Designing a nanobody against a helical face of MtrR

A helical surface rich in alanine and glycine gives a binder few large side chains to grip. The site here, on the HTH-type transcriptional regulator MtrR from Mycobacteriales, mixed such small residues with a few branched ones and with charges of both signs, so a nanobody had to cover nonpolar surface while accommodating arginines and carboxylates. All structures and binding outcomes below were computed, not measured.

Target sequence: MPRQEREQWILTAAADEFGDATFAASSMNGIAARAGVSKALVLAYFGSKEDLYAACVERAGERLATAIGEALAGSPARSEVAEAVLTAIFTTLENQRSDWPVLYDRTVPSGRAREAARRQRTILRAQAAAAVTRTLGAVGLSDDDDLSAATLVWENMVSALVQWWRHHPECSADEMAGRARRVLLALSDRAVDEL

Starting nanobody: QVQLQESGGGLVQPGGSLRLSCAASGFKIRHYFMNWVRQAPGEGREWVSSIYGGDGFTYYADSVKGRFTIARDNVKNTLYLLMDSLKSDDTAVYYCARAEYGLPGNINFYDSWGQGTQVTVSS

This is the structural model for those sequences.
């Protein structure tokens, strides 16, 4: 097996262990067991648990940020921005759903690993904020604090949808995008009725 | 109308320092990744540094890490690049750019660019 292919295989197994157990509760032995390789081999490739986690978050962040950026650069109509971004997120996560909880793991101690995760989360938050501003600013929501709060709401909604999806592994990315769209429309319709 | 205007370039000796500025109008930099990109004569564009206006988190190319400092002032709506320990290899036109949706290091997604300011490092 080529070195690059083995690296990706180990990263996939590590992301699953970190996503299921958190950074703090994960072990190199558990990662090695998931990958079907020795602990010594994992250490030879990545050096430490922290460096392995940093590689996982860098891969996850790059994949998601690239897909989201491409969806937004496609210049979707304002009414389609949320769906385009959700589709990009779920499609990217379909074969590695653990990437999301890995990126948002709160158990990572200060140091290189936490900094690597924060570096990626800043990019994803910036993309969310730009999309929210484009979508809601164009229909009159221009208060900076309202937009900041809406960005936080969006991020937590995506996290909740991914959490639900991890407990329903039979659902495809396309089904999740459709489900998210239907839920958002239903909530929006209630908000209009109350006004 | 989105506009970016760089200033602060000039001639400097090796080991010297410069401070570049980029005045932004038509949008608030606090909501975007703001970037410095440079282009040496006969070369392609090279990403230098990025800052997210919201939380101020900074990103640097390996070639400038430790020597350059990116900063922003959300009140003045202005981006800065503090350049220390300048080398002849730093000679380039320096551009300010906005990344609406893209990654900080991926200049193909930058949607607005300034005209550039020349930095020349020579003995």
């Amino acid at each position: 097996m080529p070195r690059q292919e083995r690296e990706q295989w180990i990263l996939t197994a590590a992301a699953d262990e970190f996503g299921d157990a958190t950074f703090a509760a994960s072990s190199m032995n558990g990662i090695a067991a998931r990958a079907g390789v020795s602990k010594a081999l994992v250490l030879a490739y990545f050096g430490s648990k922290e460096d392995l986690y940093a590689a996982c978050v860098e891969r996850a962040g790059e994949r998601l940020a690239t897909a989201i950026g491409e969806a937004l650069a496609g210049s979707p109509a304002r009414s389609e921005v949320a769906e385009a971004v959700l589709t990009a997120i779920f499609t990217t996560l379909e074969n590695q759903r653990s990437d999301w909880p890995v990126l948002y793991d709160r158990t990572v101690p200060s140091g290189r690993a936490r900094e690597a995760a924060r570096r990626q989360r800043t990019i994803l938050r910036a993309q969310a904020a730009a999309a929210v501003t484009r979508t809601l600013g164009a229909v009159g929501l221009s208060d900076d604090d309202d937009l900041s709060a809406a960005t936080l709401v969006w991020e937590n909604m995506v996290s909740a949808l991914v959490q639900w999806w991890r407990h329903h592994p039979e659902c495809s990315a396309d089904e999740m995008a459709g489900r998210a769209r239907r839920v958002l429309l239903a909530l929006s319709d209630r908000a209009v009725d109350e006004l | 109308q989105v506009q970016l205007q760089e200033s602060g370039g000039g001639l400097v000796q090796p080991g010297g320092s410069l401070r570049l500025s980029c005045a932004a109008s038509g949008f608030k930099i606090r909501h975007y990744f703001m970037n410095w990109v440079r282009q040496a004569p006969g070369e392609g564009r090279e990403w230098v540094s990025s800052i997210y206006g919201g939380d101020g988190f900074t990103y640097y190319a390996d070639s400038v890490k430790g020597r350059f400092t990116i900063a922003r002032d959300n009140v003045k709506n202005t981006l800065y690049l503090l350049m220390d320990s300048l080398k002849s290899d730093d000679t380039a036109v320096y551009y300010c750019a906005r990344a609406e949706y893209g990654l900080p290091g991926n200049i193909n997604f930058y949607d607005s660019w300034g005209q550039g300011t020349q930095v020349t490092v020579s003995s």

In the starting model, the binder's CDR1 met target Asp144 through Lys28, Arg30 and His31 (numbering is sequential along each chain). Binder Phe33 and CDR2 lay against the target stretch from Arg118 to Ala126, while CDR3 spanned from target Ile123 and Arg134 across to the helix carrying Ala65, Glu70 and Leu72.

1. The first mutation was Tyr52 to Glu, in the binder's CDR2, where the ring had rested against target Thr122 and Ala126. Predicted affinity was far lower than for the starting nanobody, which remained the working design. The variant could not be placed reliably on the target, so there were no new contacts to inspect. A carboxylate was probably a poor cover for the methyl groups of threonine and alanine, since it would have to shed water for little return.

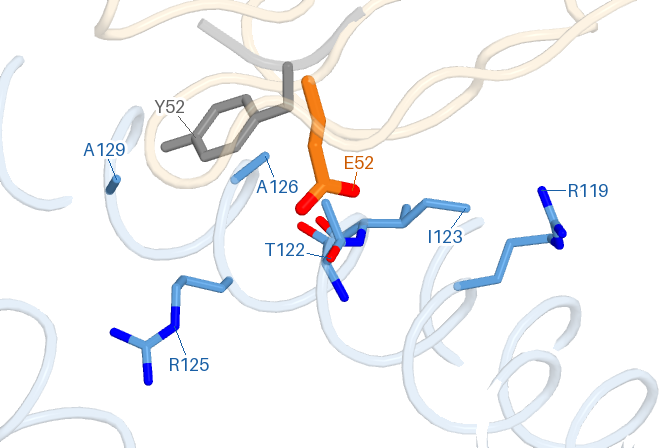
Binder Tyr52 to Glu is laid onto the earlier pose near target Thr122 and Ala126, with the old side chain gray, the new one orange and target residues blue. These views use one predicted model apiece and draw its polar contacts as dashes; the text counts only contacts that most of the models share.

2. Binder Phe57, also in CDR2, lay against target Arg118, Arg119 and Thr122, and was changed to Lys. This lowered predicted affinity and was not kept. The lysine formed a salt bridge with target Glu115 and still touched Thr122, and the backbone of binder Thr58 gained a hydrogen bond to target Arg119. Those gains apparently did not repay the lost packing against the two arginines, whose charge may also have disfavored a lysine nearby.

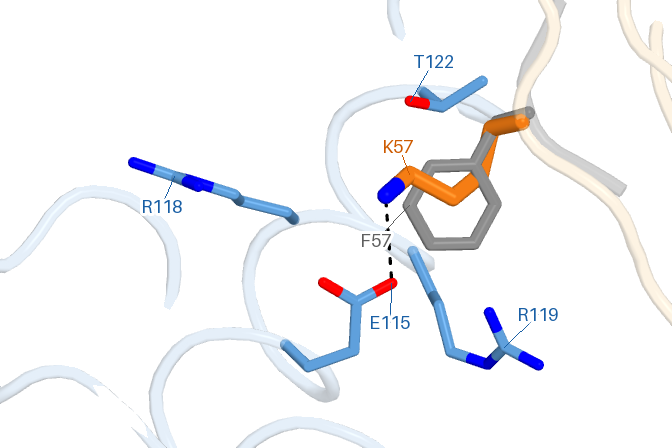
Binder Phe57 to Lys is shown with target Glu115, Arg118, Arg119 and Thr122.

3. The next trial changed Phe57 to Val, again replacing the binder ring that covered target Arg118, Arg119 and Thr122. Predicted affinity was higher, and the variant became the working design. Valine packed against the same three residues, so the contacts alone did not explain the gain. Taken with the lysine result, it suggested that a compact, uncharged side chain suited the aliphatic parts of the arginines, with no need for a ring.

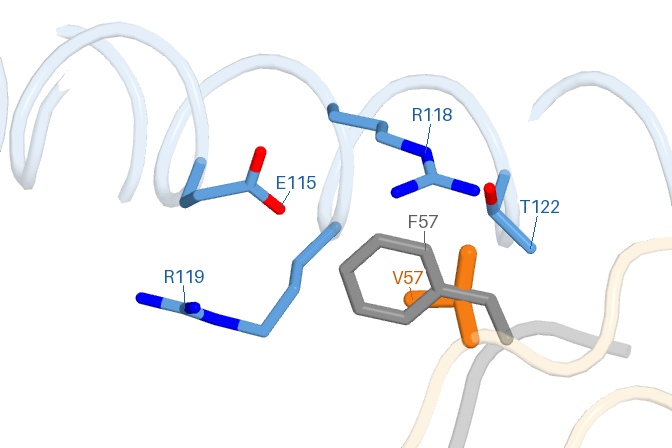
Binder Phe57 to Val is shown beside target Arg118, Arg119 and Thr122.

4. Asp55 to Gln altered a binder CDR2 residue that both hydrogen bonded to target Thr122 and packed against it. The result was lower predicted affinity, so aspartate stayed. Glutamine only grazed target Arg118 and Arg125 and no longer engaged Thr122. The longer side chain probably had the wrong reach for that hydroxyl, and it also removed a negative charge from a basic neighborhood.

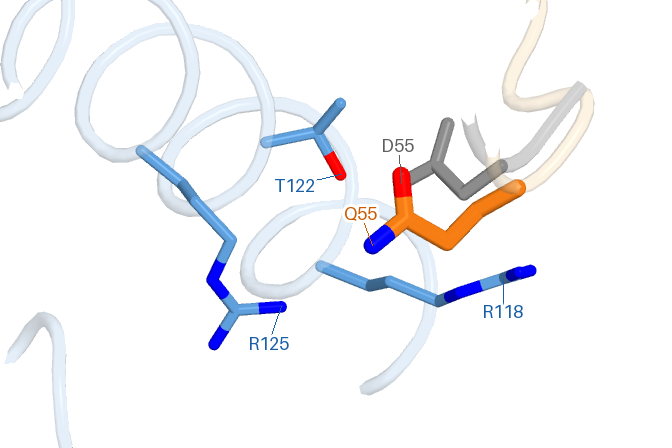
Binder Asp55 to Gln is shown with target Arg118, Thr122 and Arg125.

5. In the binder's CDR3, Pro104 sat against target Ile123 and was mutated to Trp. Predicted affinity fell sharply, and the working design was unchanged. Modelling gave no dependable bound arrangement. The indole may have been too large for the space, or the loop may have relied on proline's restricted backbone to hold its shape.

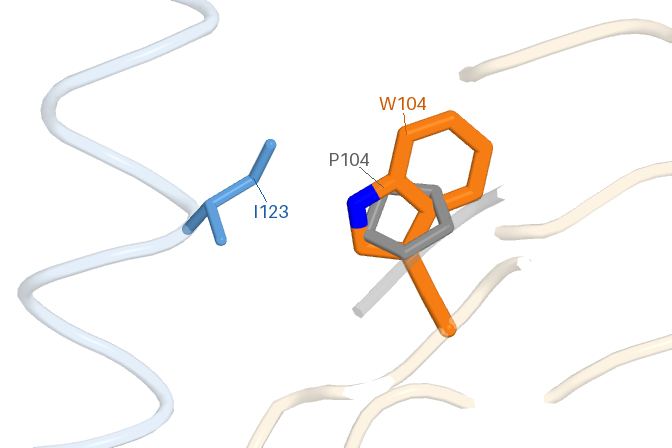
Binder Pro104 to Trp is shown next to target Ile123.

6. Tyr101 to Lys replaced a binder CDR3 residue that packed against target Leu72, hydrogen bonded to Arg134 and made a backbone hydrogen bond to Gln127. The variant had lower predicted affinity and was set aside. Lysine still reached Leu72, but both hydrogen bonds were gone and its positive charge lay close to Arg134. Repulsion and the lost bonds likely both contributed.

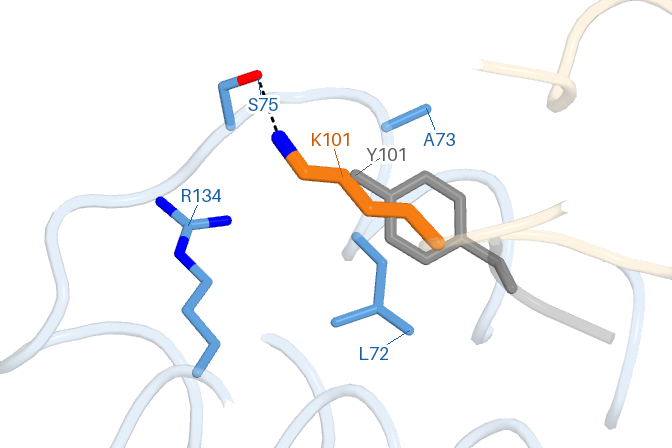
Binder Tyr101 to Lys is shown with target Leu72, Ala73 and Arg134.

7. Binder His31, in CDR1, made only marginal contact with target Asp144 in the working design's model, and was changed to Tyr. Predicted affinity was essentially unchanged, and histidine was retained. Tyrosine did pack against Asp144, but laying a larger ring against a carboxylate seemed to add little.

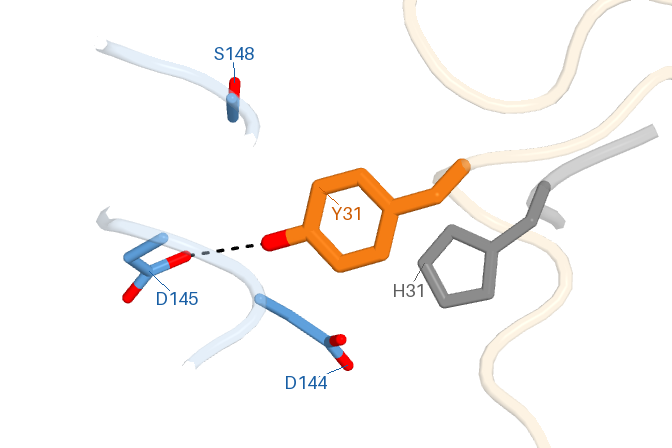
Binder His31 to Tyr is shown near target Asp144, Asp145 and Ser148.

8. Gly102 to Phe added a ring at a binder CDR3 position that had just brushed target Ile123, Ala126 and Gln127. Predicted affinity was much lower, so glycine stayed. No trustworthy pose emerged. Light contact by a glycine need not mean spare room: the backbone may have passed too near the helix for a ring to fit, or adopted angles that other residues tolerate poorly.

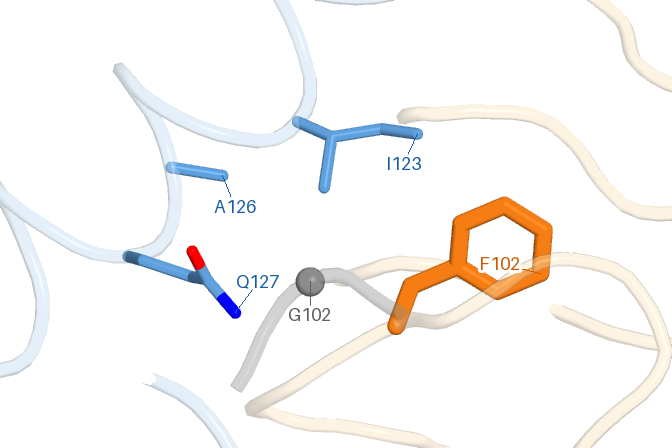
Binder Gly102 to Phe is shown with target Ile123, Ala126 and Gln127.

9. Two mutations in the binder's CDR3 came together, Glu100 to Asp and Pro104 to Tyr. The glutamate had lightly touched target Ala130 and Arg134, and the proline had rested on Ile123. The pair gave far lower predicted affinity and was dropped. With no reliable complex to examine, the loss could not be assigned to either mutation, although it resembled the earlier result of putting an aromatic residue at position 104.

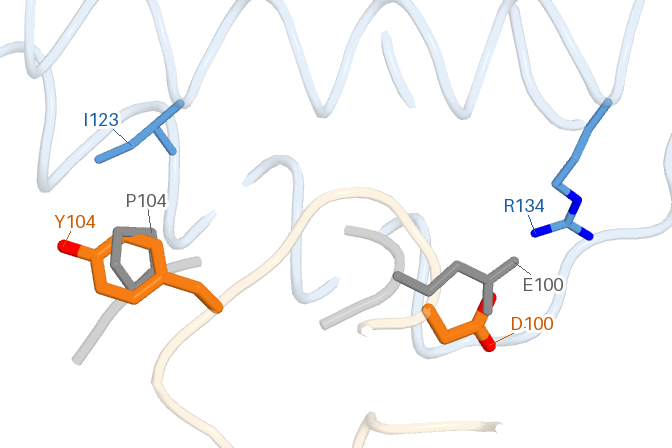
Binder Glu100 to Asp and Pro104 to Tyr are shown with target Ile123 and Arg134.

10. This trial combined Phe33 to Leu in the binder's CDR1 with Phe109 to Tyr in CDR3. Phe33 had packed against target Ile123 and Ala126, and Phe109 against Gly69, Glu70 and Ala73. Predicted affinity stayed about level, and neither mutation was adopted. Leucine only skimmed Ala126, and tyrosine kept just Ala73. Elsewhere, binder Arg30 moved its salt bridge from target Asp144 to Asp145 while packing against Asp144, and binder His31 met target Leu147. These CDR1 shifts may have offset the thinner packing, so neither substitution was shown to be neutral alone.

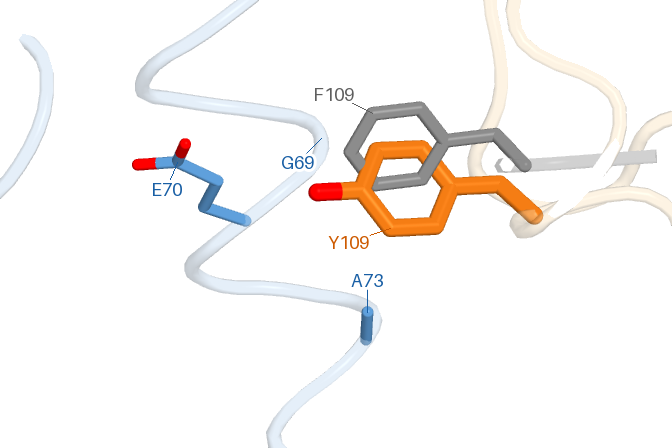
Binder Phe109 to Tyr is shown with target Gly69, Glu70 and Ala73.

11. Binder Asn108, a CDR3 residue with no consistent contact with the target, was mutated to Arg. Predicted affinity rose, and Arg108 joined Val57 in the working design. The arginine formed a salt bridge with target Glu70. Its length probably let it reach a charge that asparagine could not, adding an interaction without sacrificing an existing one.

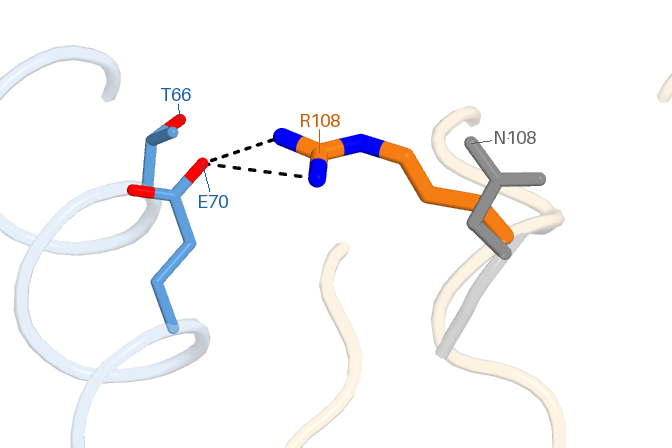
Binder Asn108 to Arg is shown with target Thr66 and Glu70.

12. Phe33 to Asn replaced the binder's CDR1 ring over target Ile123 and Ala126. A large drop in predicted affinity followed, and phenylalanine stayed. The variant had no convincing docked position. A small polar amide was probably a poor partner for these hydrocarbon side chains, whereas leucine, tolerated as part of a pair in trial 10, had at least kept the position nonpolar.

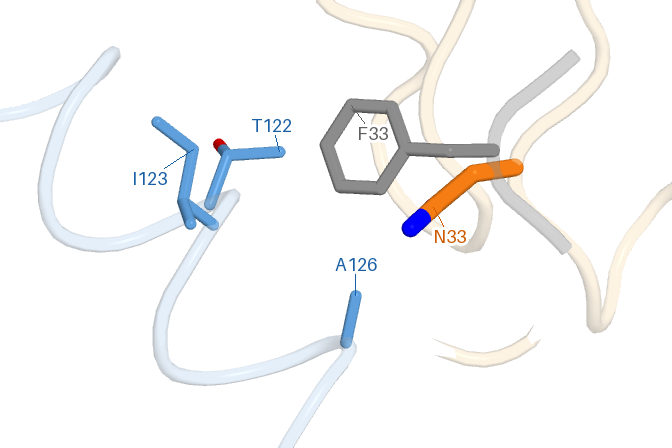
Binder Phe33 to Asn is shown near target Thr122, Ile123 and Ala126.

13. Pro104 to Ile and Phe109 to Leu were made together in the binder's CDR3, where proline touched target Ile123 and phenylalanine lay on Gly69 and Glu70. Predicted affinity came out far lower, and both were discarded. Isoleucine still packed against Ile123, but leucine made no lasting contact, and binder Arg108 lost its salt bridge to Glu70. Losing the ring, the proline's constraint or both may have loosened the loop's hold on that helix.

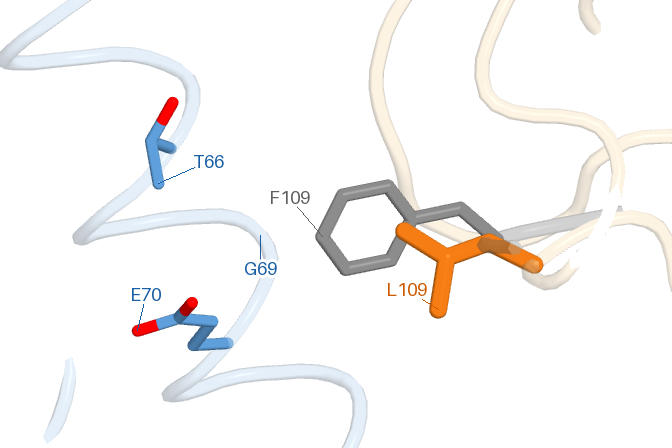
Binder Phe109 to Leu is shown with target Thr66, Gly69 and Glu70.

14. In the binder's CDR2, Tyr52 to Phe was paired with Asp55 to Ser. Tyrosine had covered target Thr122 and Ala126, and aspartate had hydrogen bonded to Thr122 and packed against it. The variant's predicted affinity was far lower, leaving the working design as it was. Phenylalanine preserved the ring contacts and binder Phe33 gained one with Thr122, but serine only grazed target Arg118 and Thr122. The missing hydrogen bond was a plausible cause, consistent with trial 4, although removal of the tyrosine hydroxyl could also have mattered.

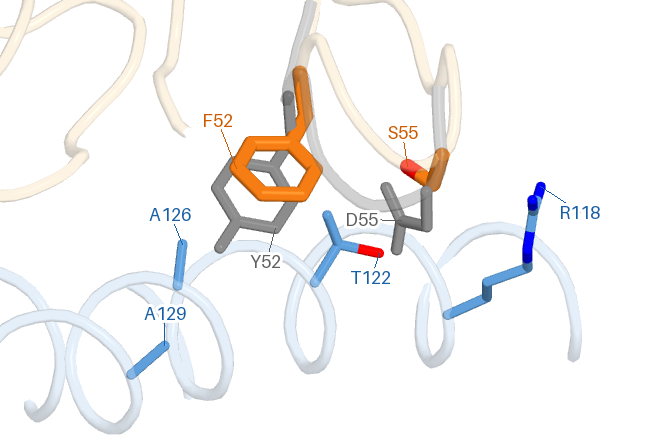
Binder Tyr52 to Phe and Asp55 to Ser are shown with target Arg118, Thr122 and Ala126.

15. Ala99 to Thr and Phe109 to Trp were combined in the binder's CDR3. The alanine had no regular target contact, while the phenylalanine rested on target Gly69 and Glu70. Predicted affinity was higher, and both mutations entered the working design. Threonine likewise made no steady contact, but tryptophan spread over target Thr66, Gly69, Glu70 and Ala73. Binder Lys28 gained a salt bridge with target Asp144, and binder Glu100 took over from Tyr101 against target Ala130. The broad indole plausibly suited the flat surface left by glycine and alanine, though an indirect contribution from Thr99 could not be separated out.

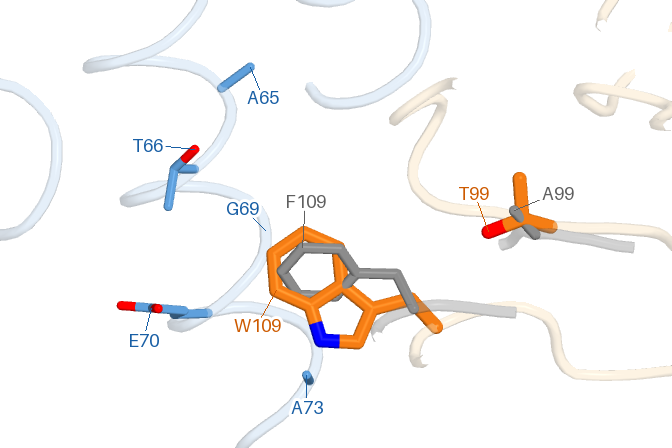
Binder Ala99 to Thr and Phe109 to Trp are shown with target Thr66, Gly69, Glu70 and Ala73.

The best design overall carried Phe57 to Val, Ala99 to Thr, Asn108 to Arg and Phe109 to Trp. Its predicted affinity was far higher than that of the starting nanobody, and its interface was modelled with confidence.

Final nanobody: QVQLQESGGGLVQPGGSLRLSCAASGFKIRHYFMNWVRQAPGEGREWVSSIYGGDGVTYYADSVKGRFTIARDNVKNTLYLLMDSLKSDDTAVYYCARTEYGLPGNIRWYDSWGQGTQVTVSS

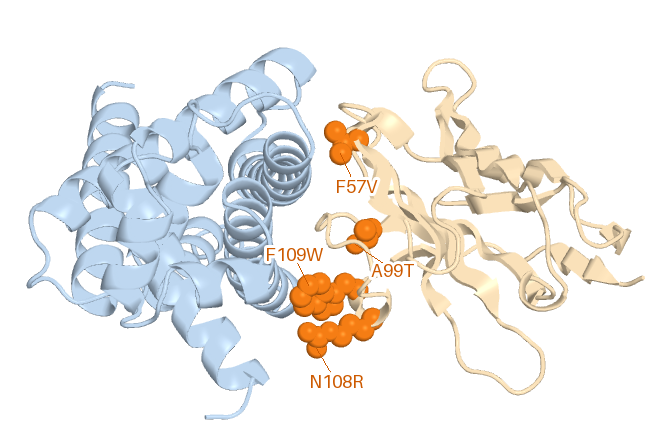
The final complex is shown with the target pale blue, the binder pale orange and the side chains that differ from the start as orange spheres.

For this target, the predictions favored nonpolar cover over Thr122, Ile123 and Ala126, supplied by binder Phe33, Tyr52, Tyr59 and Pro104, with a compact valine at 57 against target Arg118 and Arg119. On the other helix, they favored arginine at binder position 108 to pair with target Glu70, and a broad aromatic at 109 over target Gly69 and Ala73, with tryptophan tested only alongside Thr99. They also favored keeping binder Asp55 for its hydrogen bond to target Thr122, and Tyr101 against target Leu72. Salt bridges from binder Lys28 to target Asp144 and from binder Glu100 to target Arg134 completed the modelled interface.

The predictions argued against replacing the binder's rings at 33 and 52 with smaller polar or charged residues, placing lysine near target arginines at 57 or 101, and adding bulk at Gly102. Every variant lacking Pro104 also had far lower predicted affinity, although two of them carried a second mutation.